# Fitting a nanobody to a cro/C1-type domain

A loop aspartate stands out on this target, an HTH cro/C1-type domain-containing protein from Gammaproteobacteria: both CDR1 and CDR2 of the starting nanobody gather around it.

Target: MPNNQHVKRVAKIIGTQVELAKRLGVKPATVNQWVTGVRRVPPIRAVQMEDITDGVVSRIDLCPNFPWQTLEKAG

Starting nanobody: QVQLQESGGGLVEAGGSLRLSCLGSGLTSSIRVNGWFRQAPGKEREFVASIARRSGSTNYADSVKGRFTISRDNAKNTVYLQMSSLKPEDTAVYYCAGFSPEDLAVWGQGTQVTVSS

Co-folded model of the target and the binder:
Amino acid sequence: MPNNQHVKRVAKIIGTQVELAKRLGVKPATVNQWVTGVRRVPPIRAVQMEDITDGVVSRIDLCPNFPWQTLEKAG
Amino acid sequence: QVQLQESGGGLVEAGGSLRLSCLGSGLTSSIRVNGWFRQAPGKEREFVASIARRSGSTNYADSVKGRFTISRDNAKNTVYLQMSSLKPEDTAVYYCAGFSPEDLAVWGQGTQVTVSS
Repeated sequence: MPNNQHVKRVAKIIGTQVELAKRLGVKPATVNQWVTGVRRVPPIRAVQMEDITDGVVSRIDLCPNFPWQTLEKAG
Repeated sequence: QVQLQESGGGLVEAGGSLRLSCLGSGLTSSIRVNGWFRQAPGKEREFVASIARRSGSTNYADSVKGRFTISRDNAKNTVYLQMSSLKPEDTAVYYCAGFSPEDLAVWGQGTQVTVSS
């Protein structure tokens, strides 16, 4: 899997990876693990990052393996 | 095309206040997040503040929290940075930015802020 560059984009929009970690309530190491691809972005964190960027970076891009379309239809 | 133009920079004494403006023109509706960044000589451009267009949610660098306020006037298509309690270390060129889902950040040309002791 390629590194998740979408997390890097979120970090640049709101500040730094450290600031993103503070905003999300996670450790900076966790954000780095997402950036490097060591850990996948969880669906709830993808939603949070989409919200704080006002849709600039989508949850689908951040967490592509989650069935967003099925969940949206279930409403 | 989206264009951003900063204004309001200048020389101010330490402890003083200054309000920067960022006027947008063109297809500005595509911009979802506006931000202010700054760059001092010999340093990398650093994040100062951002505001989400729809939610109004704001973020600030630790170095400016409590002293700077970002805001947006949608009717005037203008983003503001109210700076107070200014310090010499706030001296920099301040850049307005706009971020959209489609592509690249849009940047203004910058406005110089100089804080003298």

All structures are computed, and each outcome reflects a calculated assessment of the interface, not a measurement. Each trial edits the template, the best design so far, and is compared with it. Numbering is sequential along each chain, not by an antibody scheme. Target residues are marked as such; all others are the binder's.

## Around the aspartate loop

Trial 1. In CDR3, P101 grazes target R9, G55 and V56, and D103 grazes target R9. What do P101→Y and D103→E do?

Prediction: The pair is disfavored by the calculation, and no reliable pose emerges. Losing proline's rigidity may unsettle the loop.

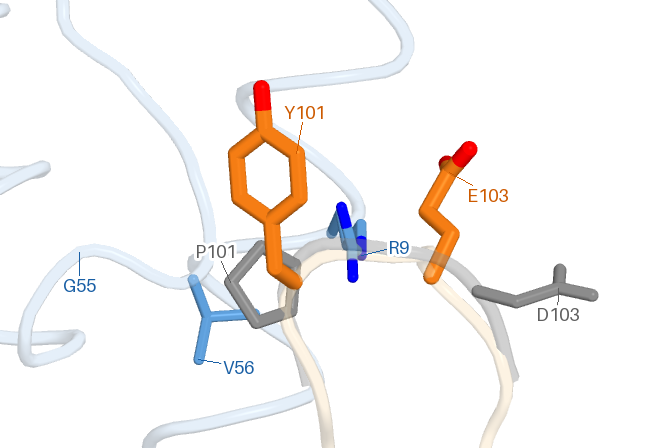
P101→Y and D103→E, with old side chains gray, new ones orange, and target R9, G55 and V56 blue. These views use one predicted model apiece and draw its polar contacts as dashes; the text follows the consensus of the predictions, so the two can differ.

Trial 2. R54 rests on target D54 and hydrogen-bonds to it through the backbone, F99 covers target I13 and V56, and the S100 backbone bonds to target R9. How do R54→T, F99→M and S100→Y fare?

Prediction: They come out behind, with the binder's placement uncertain. Flexible methionine may cover this hydrophobic patch less well than a flat ring.

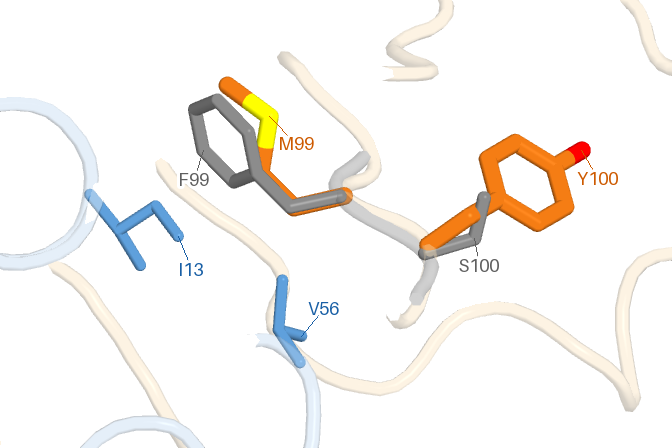
F99→M and S100→Y overlaid on the template's pose, near target I13 and V56.

Trial 3. A52 in CDR2 sits against target D54, and S100 bonds to target R9. What follows from A52→H and S100→E?

Prediction: The effect is negative. Both edits add larger polar groups, but without a dependable pose the cause stays open.

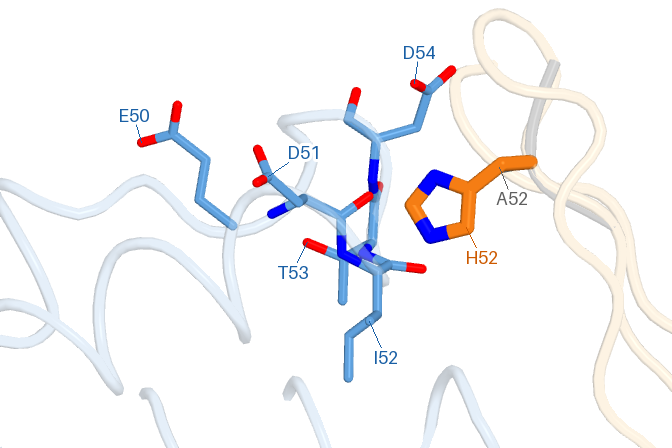
A52→H overlaid on the template's pose, beside target E50 through D54.

Trial 4. R54 holds target D54, while P101 and D103 skim target R9. Do R54→Y, P101→Q and D103→Y help?

Prediction: The modelled interaction gets weaker and has no clear geometry. Loss of the arginine, the proline or both could be responsible.

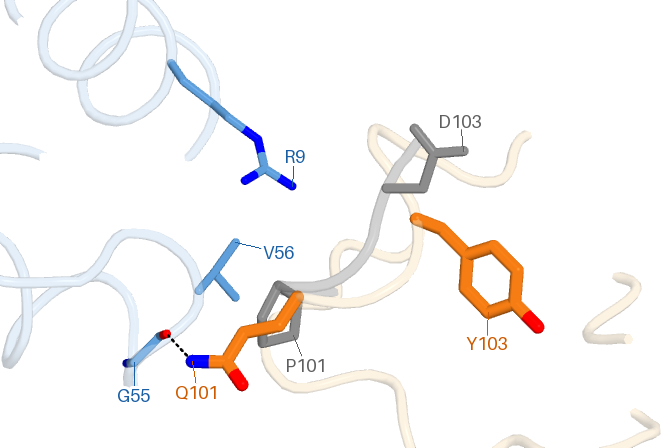
P101→Q and D103→Y near target R9, G55 and V56.

Trial 5. R32 in CDR1 bonds to the backbone of target D54 and leans on target V56; R54 and S100 meet target D54 and R9, respectively. What about R32→Y, R54→N and S100→D?

Prediction: These edits are predicted to impair binding, and the pose is unresolved. Removing two positive charges beside an aspartate plausibly costs attraction.

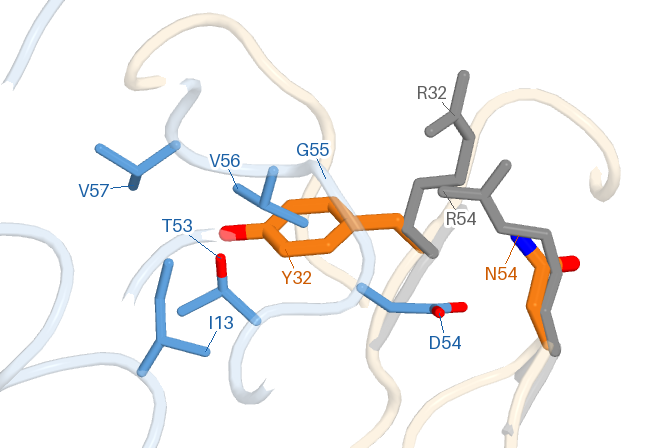
R32→Y and R54→N overlaid on the template's pose, around target D54 and V56.

## The isoleucine patch and its polar edges

Trial 6. A52 touches target D54, N59 hydrogen-bonds to target R23, and F99 lies on target I13 and V56. How do A52→Y, N59→W and F99→Y compare?

Prediction: The variant falls behind, with no trustworthy placement. The tyrosine hydroxyls may be costly to bury, or tryptophan may not replace asparagine's bond.

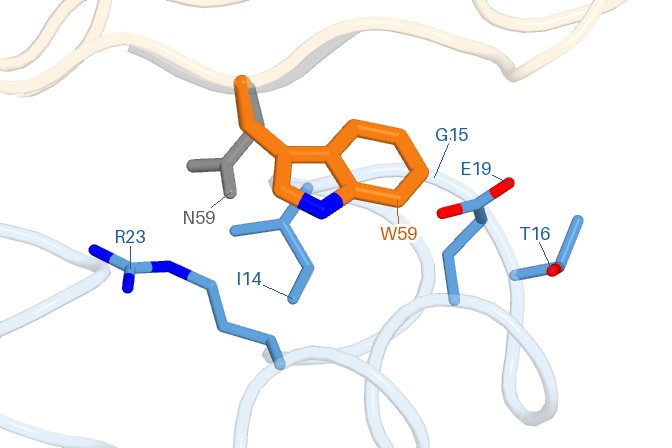
N59→W overlaid on the template's pose, near target I14, E19 and R23.

Trial 7. A52 meets target D54, D103 brushes target R9, and A105 has no lasting contact. What do A52→F, D103→E and A105→T bring?

Prediction: The calculation strongly favors them, and this becomes the template. F52 spreads over target I13, I52, T53 and D54. E103 hydrogen-bonds to target H6, despite lying near negatively charged target D61, and T105 bonds to target R9.

Elsewhere, framework F37 meets target K12, S50 bonds to the backbone of target I13, and N59 settles on target I14, while V33 and R53 lose contacts. Broader nonpolar coverage and new CDR3 bonds probably help, though no edit is isolated.

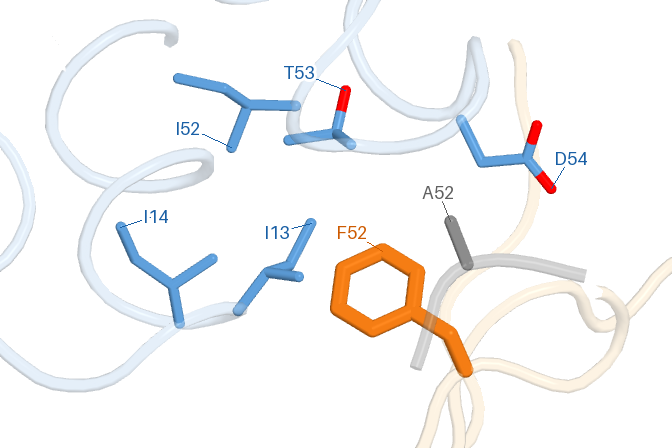
A52→F among target I13, I14, I52, T53 and D54.

Trial 8. N59 now contacts target I14 and R23, and F99 rests on target K12 and I13. What happens with N59→Q and F99→V?

Prediction: The modelled interaction gets much weaker, and the pose becomes doubtful. Valine may be too short to replace the ring, or glutamine too long for asparagine's bond.

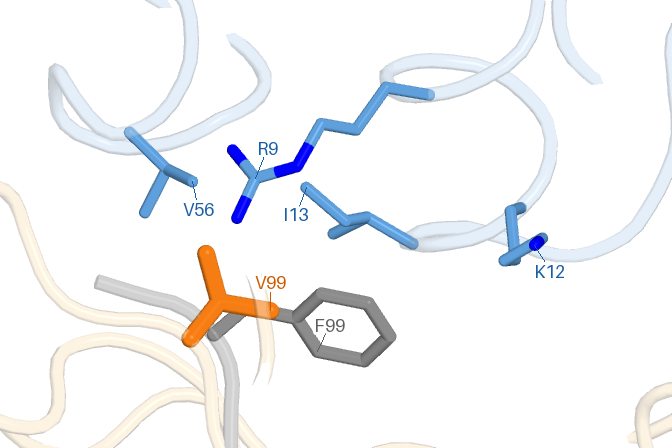
F99→V overlaid on the template's pose, near target K12, I13 and V56.

Trial 9. R32 contacts target D54 and V56, and the L104 backbone bonds to target R9. Where do R32→N and L104→V lead?

Prediction: The effect is strongly negative. N32 keeps arginine's contacts, but V104 and T105 lose their bonds to target R9, while the E103 backbone gains one. A shift in CDR3 may explain the loss.

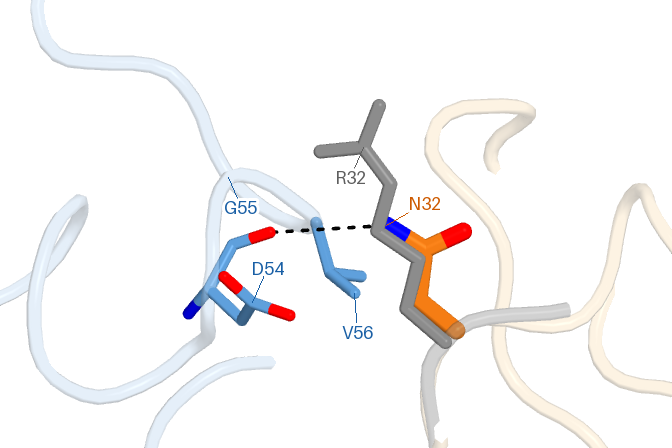
R32→N beside target D54, G55 and V56.

Trial 10. F99 covers target K12 and I13, and T105 bonds to target R9. How do F99→T and T105→L fare?

Prediction: They come out far behind, with no credible pose. The edits remove a ring from a nonpolar contact and a hydroxyl from a polar one; either could matter.

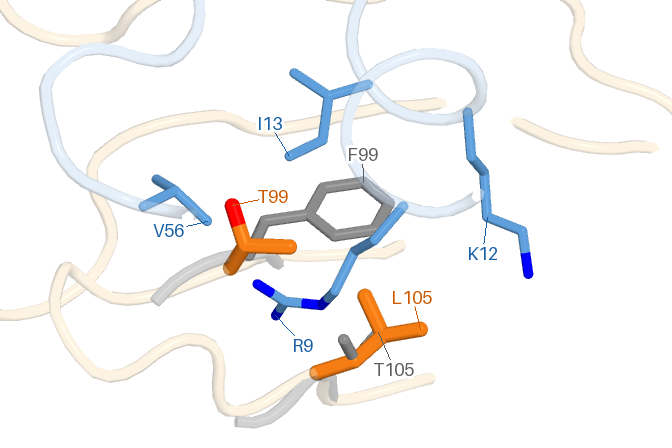
F99→T and T105→L overlaid on the template's pose, near target R9, K12 and I13.

Trial 11. S50, N59 and E103 hydrogen-bond to target I13, R23 and H6, respectively. What do S50→V, N59→I and E103→Y do?

Prediction: They are heavily disfavored. All three bonds disappear: I59 still lies against target I14 and R23, but V50 only skims target I13, and Y103 target R9. Nonpolar contact seems a poor substitute for these bonds.

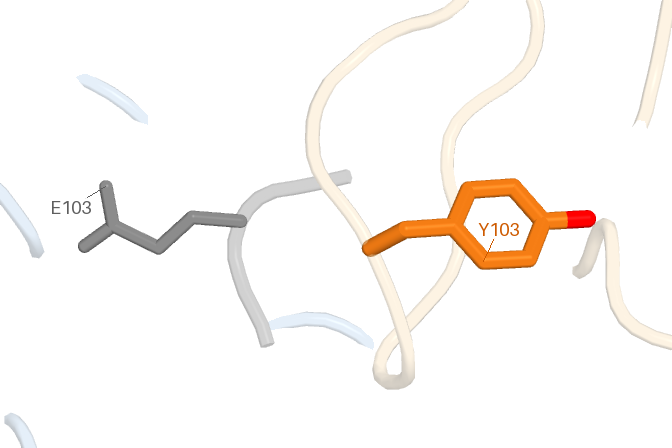
E103→Y, with the template overlaid on the new pose and no target residue close enough to draw.

Trial 12. F52 spans target I13, I52, T53 and D54, S57 has no stable partner, and L104 bonds to target R9. What follows from F52→A, S57→K and L104→P?

Prediction: The modelled interaction is essentially unchanged, and the template stays. A52 retains only target D54, K57 nears the like charge of target R23, and P104, lacking a backbone NH, loses its bond. Compensation may come from V33 regaining target T53 and V56, and R54 bonding to target D54. F52 appears dispensable in this setting.

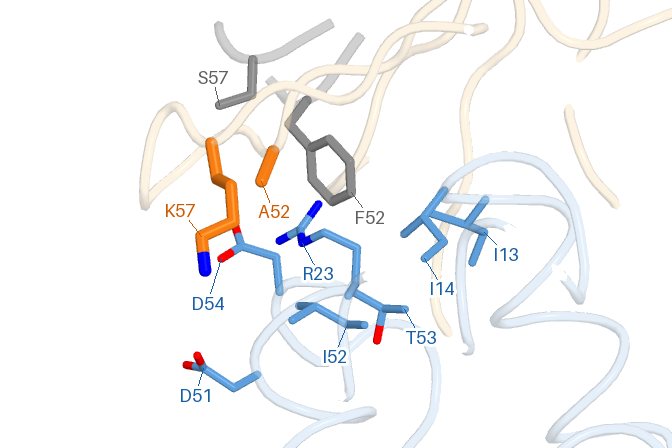
F52→A and S57→K near target I13, R23, T53 and D54.

## The CDR loops, from target H6 to target V56

Trial 13. R53 has no persistent contact, and the S100 backbone bonds to target R9. What about R53→I and S100→A?

Prediction: The pair comes out ahead and joins the template. I53 remains without a steady partner, and A100 keeps the bond, which needs no serine hydroxyl. The contacts do not explain the gain.

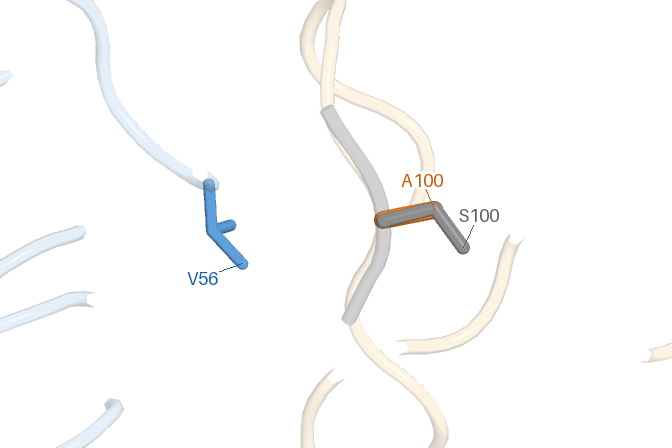
S100→A near target V56.

Trial 14. R32 contacts target D54 and V56, P101 grazes target G55 and V56, and E103 bonds to target H6 near target D61. Do R32→N, P101→N and E103→R help?

Prediction: They are predicted to impair binding severely. R103 forms a salt bridge with target D61 but loses the bond to target H6. N32 loses the bond to target D54, and N101 still only grazes. Matching charges apparently cannot offset the other changes.

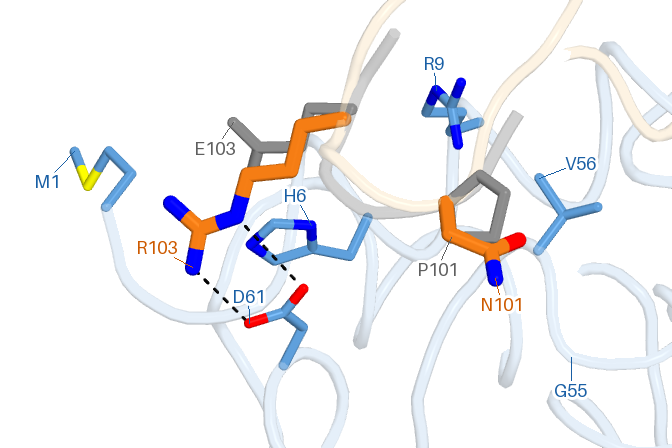
E103→R and P101→N near target H6, R9, V56 and D61.

Trial 15. S30 and S55 lack steady contacts, and the L104 backbone bonds to target R9. How do S30→R, S55→T and L104→W compare?

Prediction: The effect is positive, and all three enter the template. R30 and T55 gain no partners, and W104 keeps the backbone bond. P101 now presses on target V56, while F52 leaves target I52. Tryptophan may help indirectly by shaping CDR3.

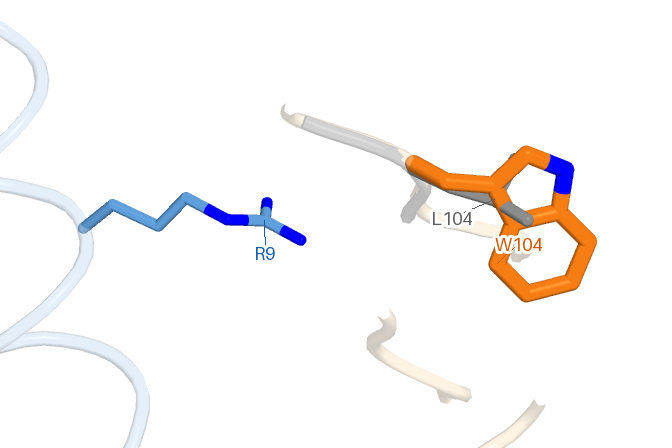
L104→W beside target R9.

Trial 16. R32 leans on target V56, N59 contacts target I14 and R23, and F99 covers target I13. What do R32→I, N59→D and F99→E bring?

Prediction: The calculation strongly disfavors them and yields no convincing pose. Burying glutamate's charge against isoleucine is one likely cost.

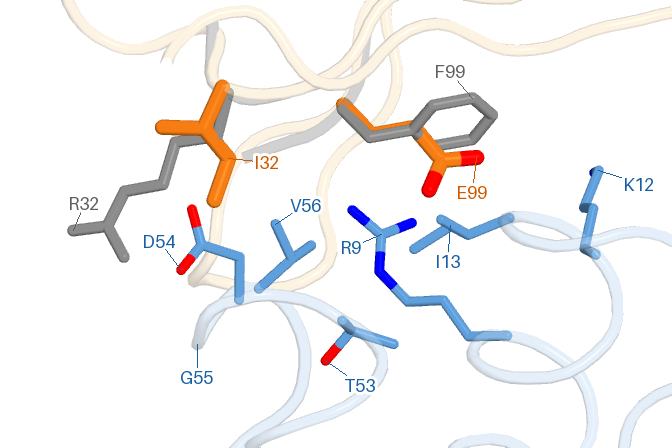
F99→E and R32→I overlaid on the template's pose, near target I13, D54 and V56.

Trial 17. R54 forms a salt bridge with target D54, and P101 sits on target V56. Where do R54→H and P101→I lead?

Prediction: The modelled interaction gets far weaker. H54 offers a hydrogen bond in place of the salt bridge, and I101 merely brushes target G55 and V56. Lost charge pairing and loop rigidity probably outweigh F52's regained contact with target I52.

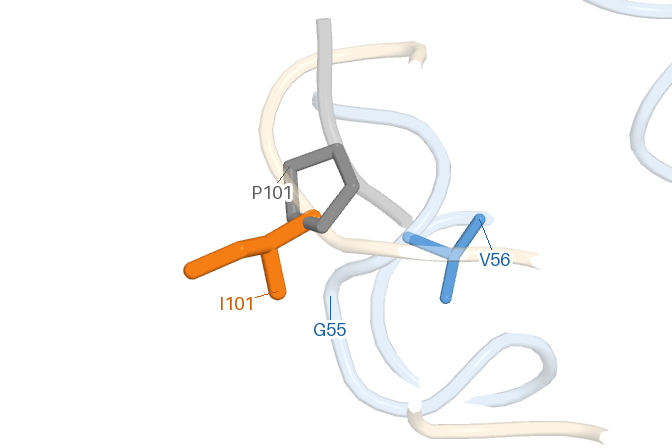
P101→I beside target G55 and V56.

## What this target wants

The best design comes from trial 15 and is far ahead of the start in the prediction. It carries S30→R, A52→F, R53→I, S55→T, S100→A, D103→E, L104→W and A105→T.

Final nanobody: QVQLQESGGGLVEAGGSLRLSCLGSGLTSRIRVNGWFRQAPGKEREFVASIFIRTGSTNYADSVKGRFTISRDNAKNTVYLQMSSLKPEDTAVYYCAGFAPEEWTVWGQGTQVTVSS

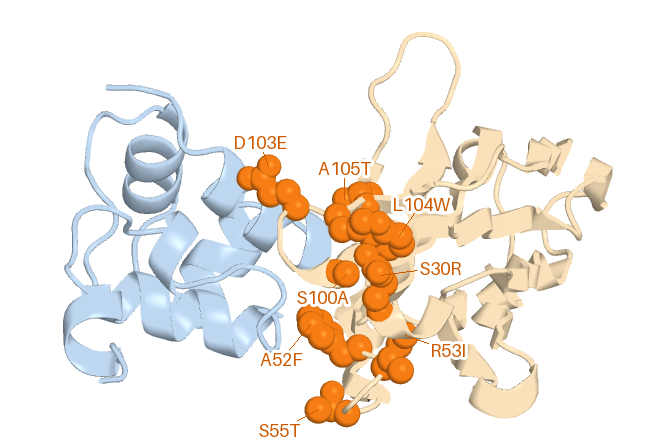
The final complex, with the target pale blue, the binder pale orange and side chains that differ from the start as orange spheres.

The predictions favor a nonpolar center with polar edges. V33, F47, F52 and F99 cover target I13 and I14, while F37 and W107 lie against target K12. Every variant replacing F99 falls behind, whereas position 52 accepts alanine in one combination.

At the edges, they favor arginine at 54 for target D54, serine at 50 for the target I13 backbone, asparagine at 59 for target R23, and glutamate at 103 for target H6. Target R9 bonds to T105 and to the backbones of A100 and W104, while R32 and P101 cover target V56.

They disfavor variants that shrink or add polarity to F99, replace P101, strip arginines from around the aspartate loop, or trade edge hydrogen bonds for hydrophobic bulk. Because every trial combines edits, these single-position preferences remain inferences.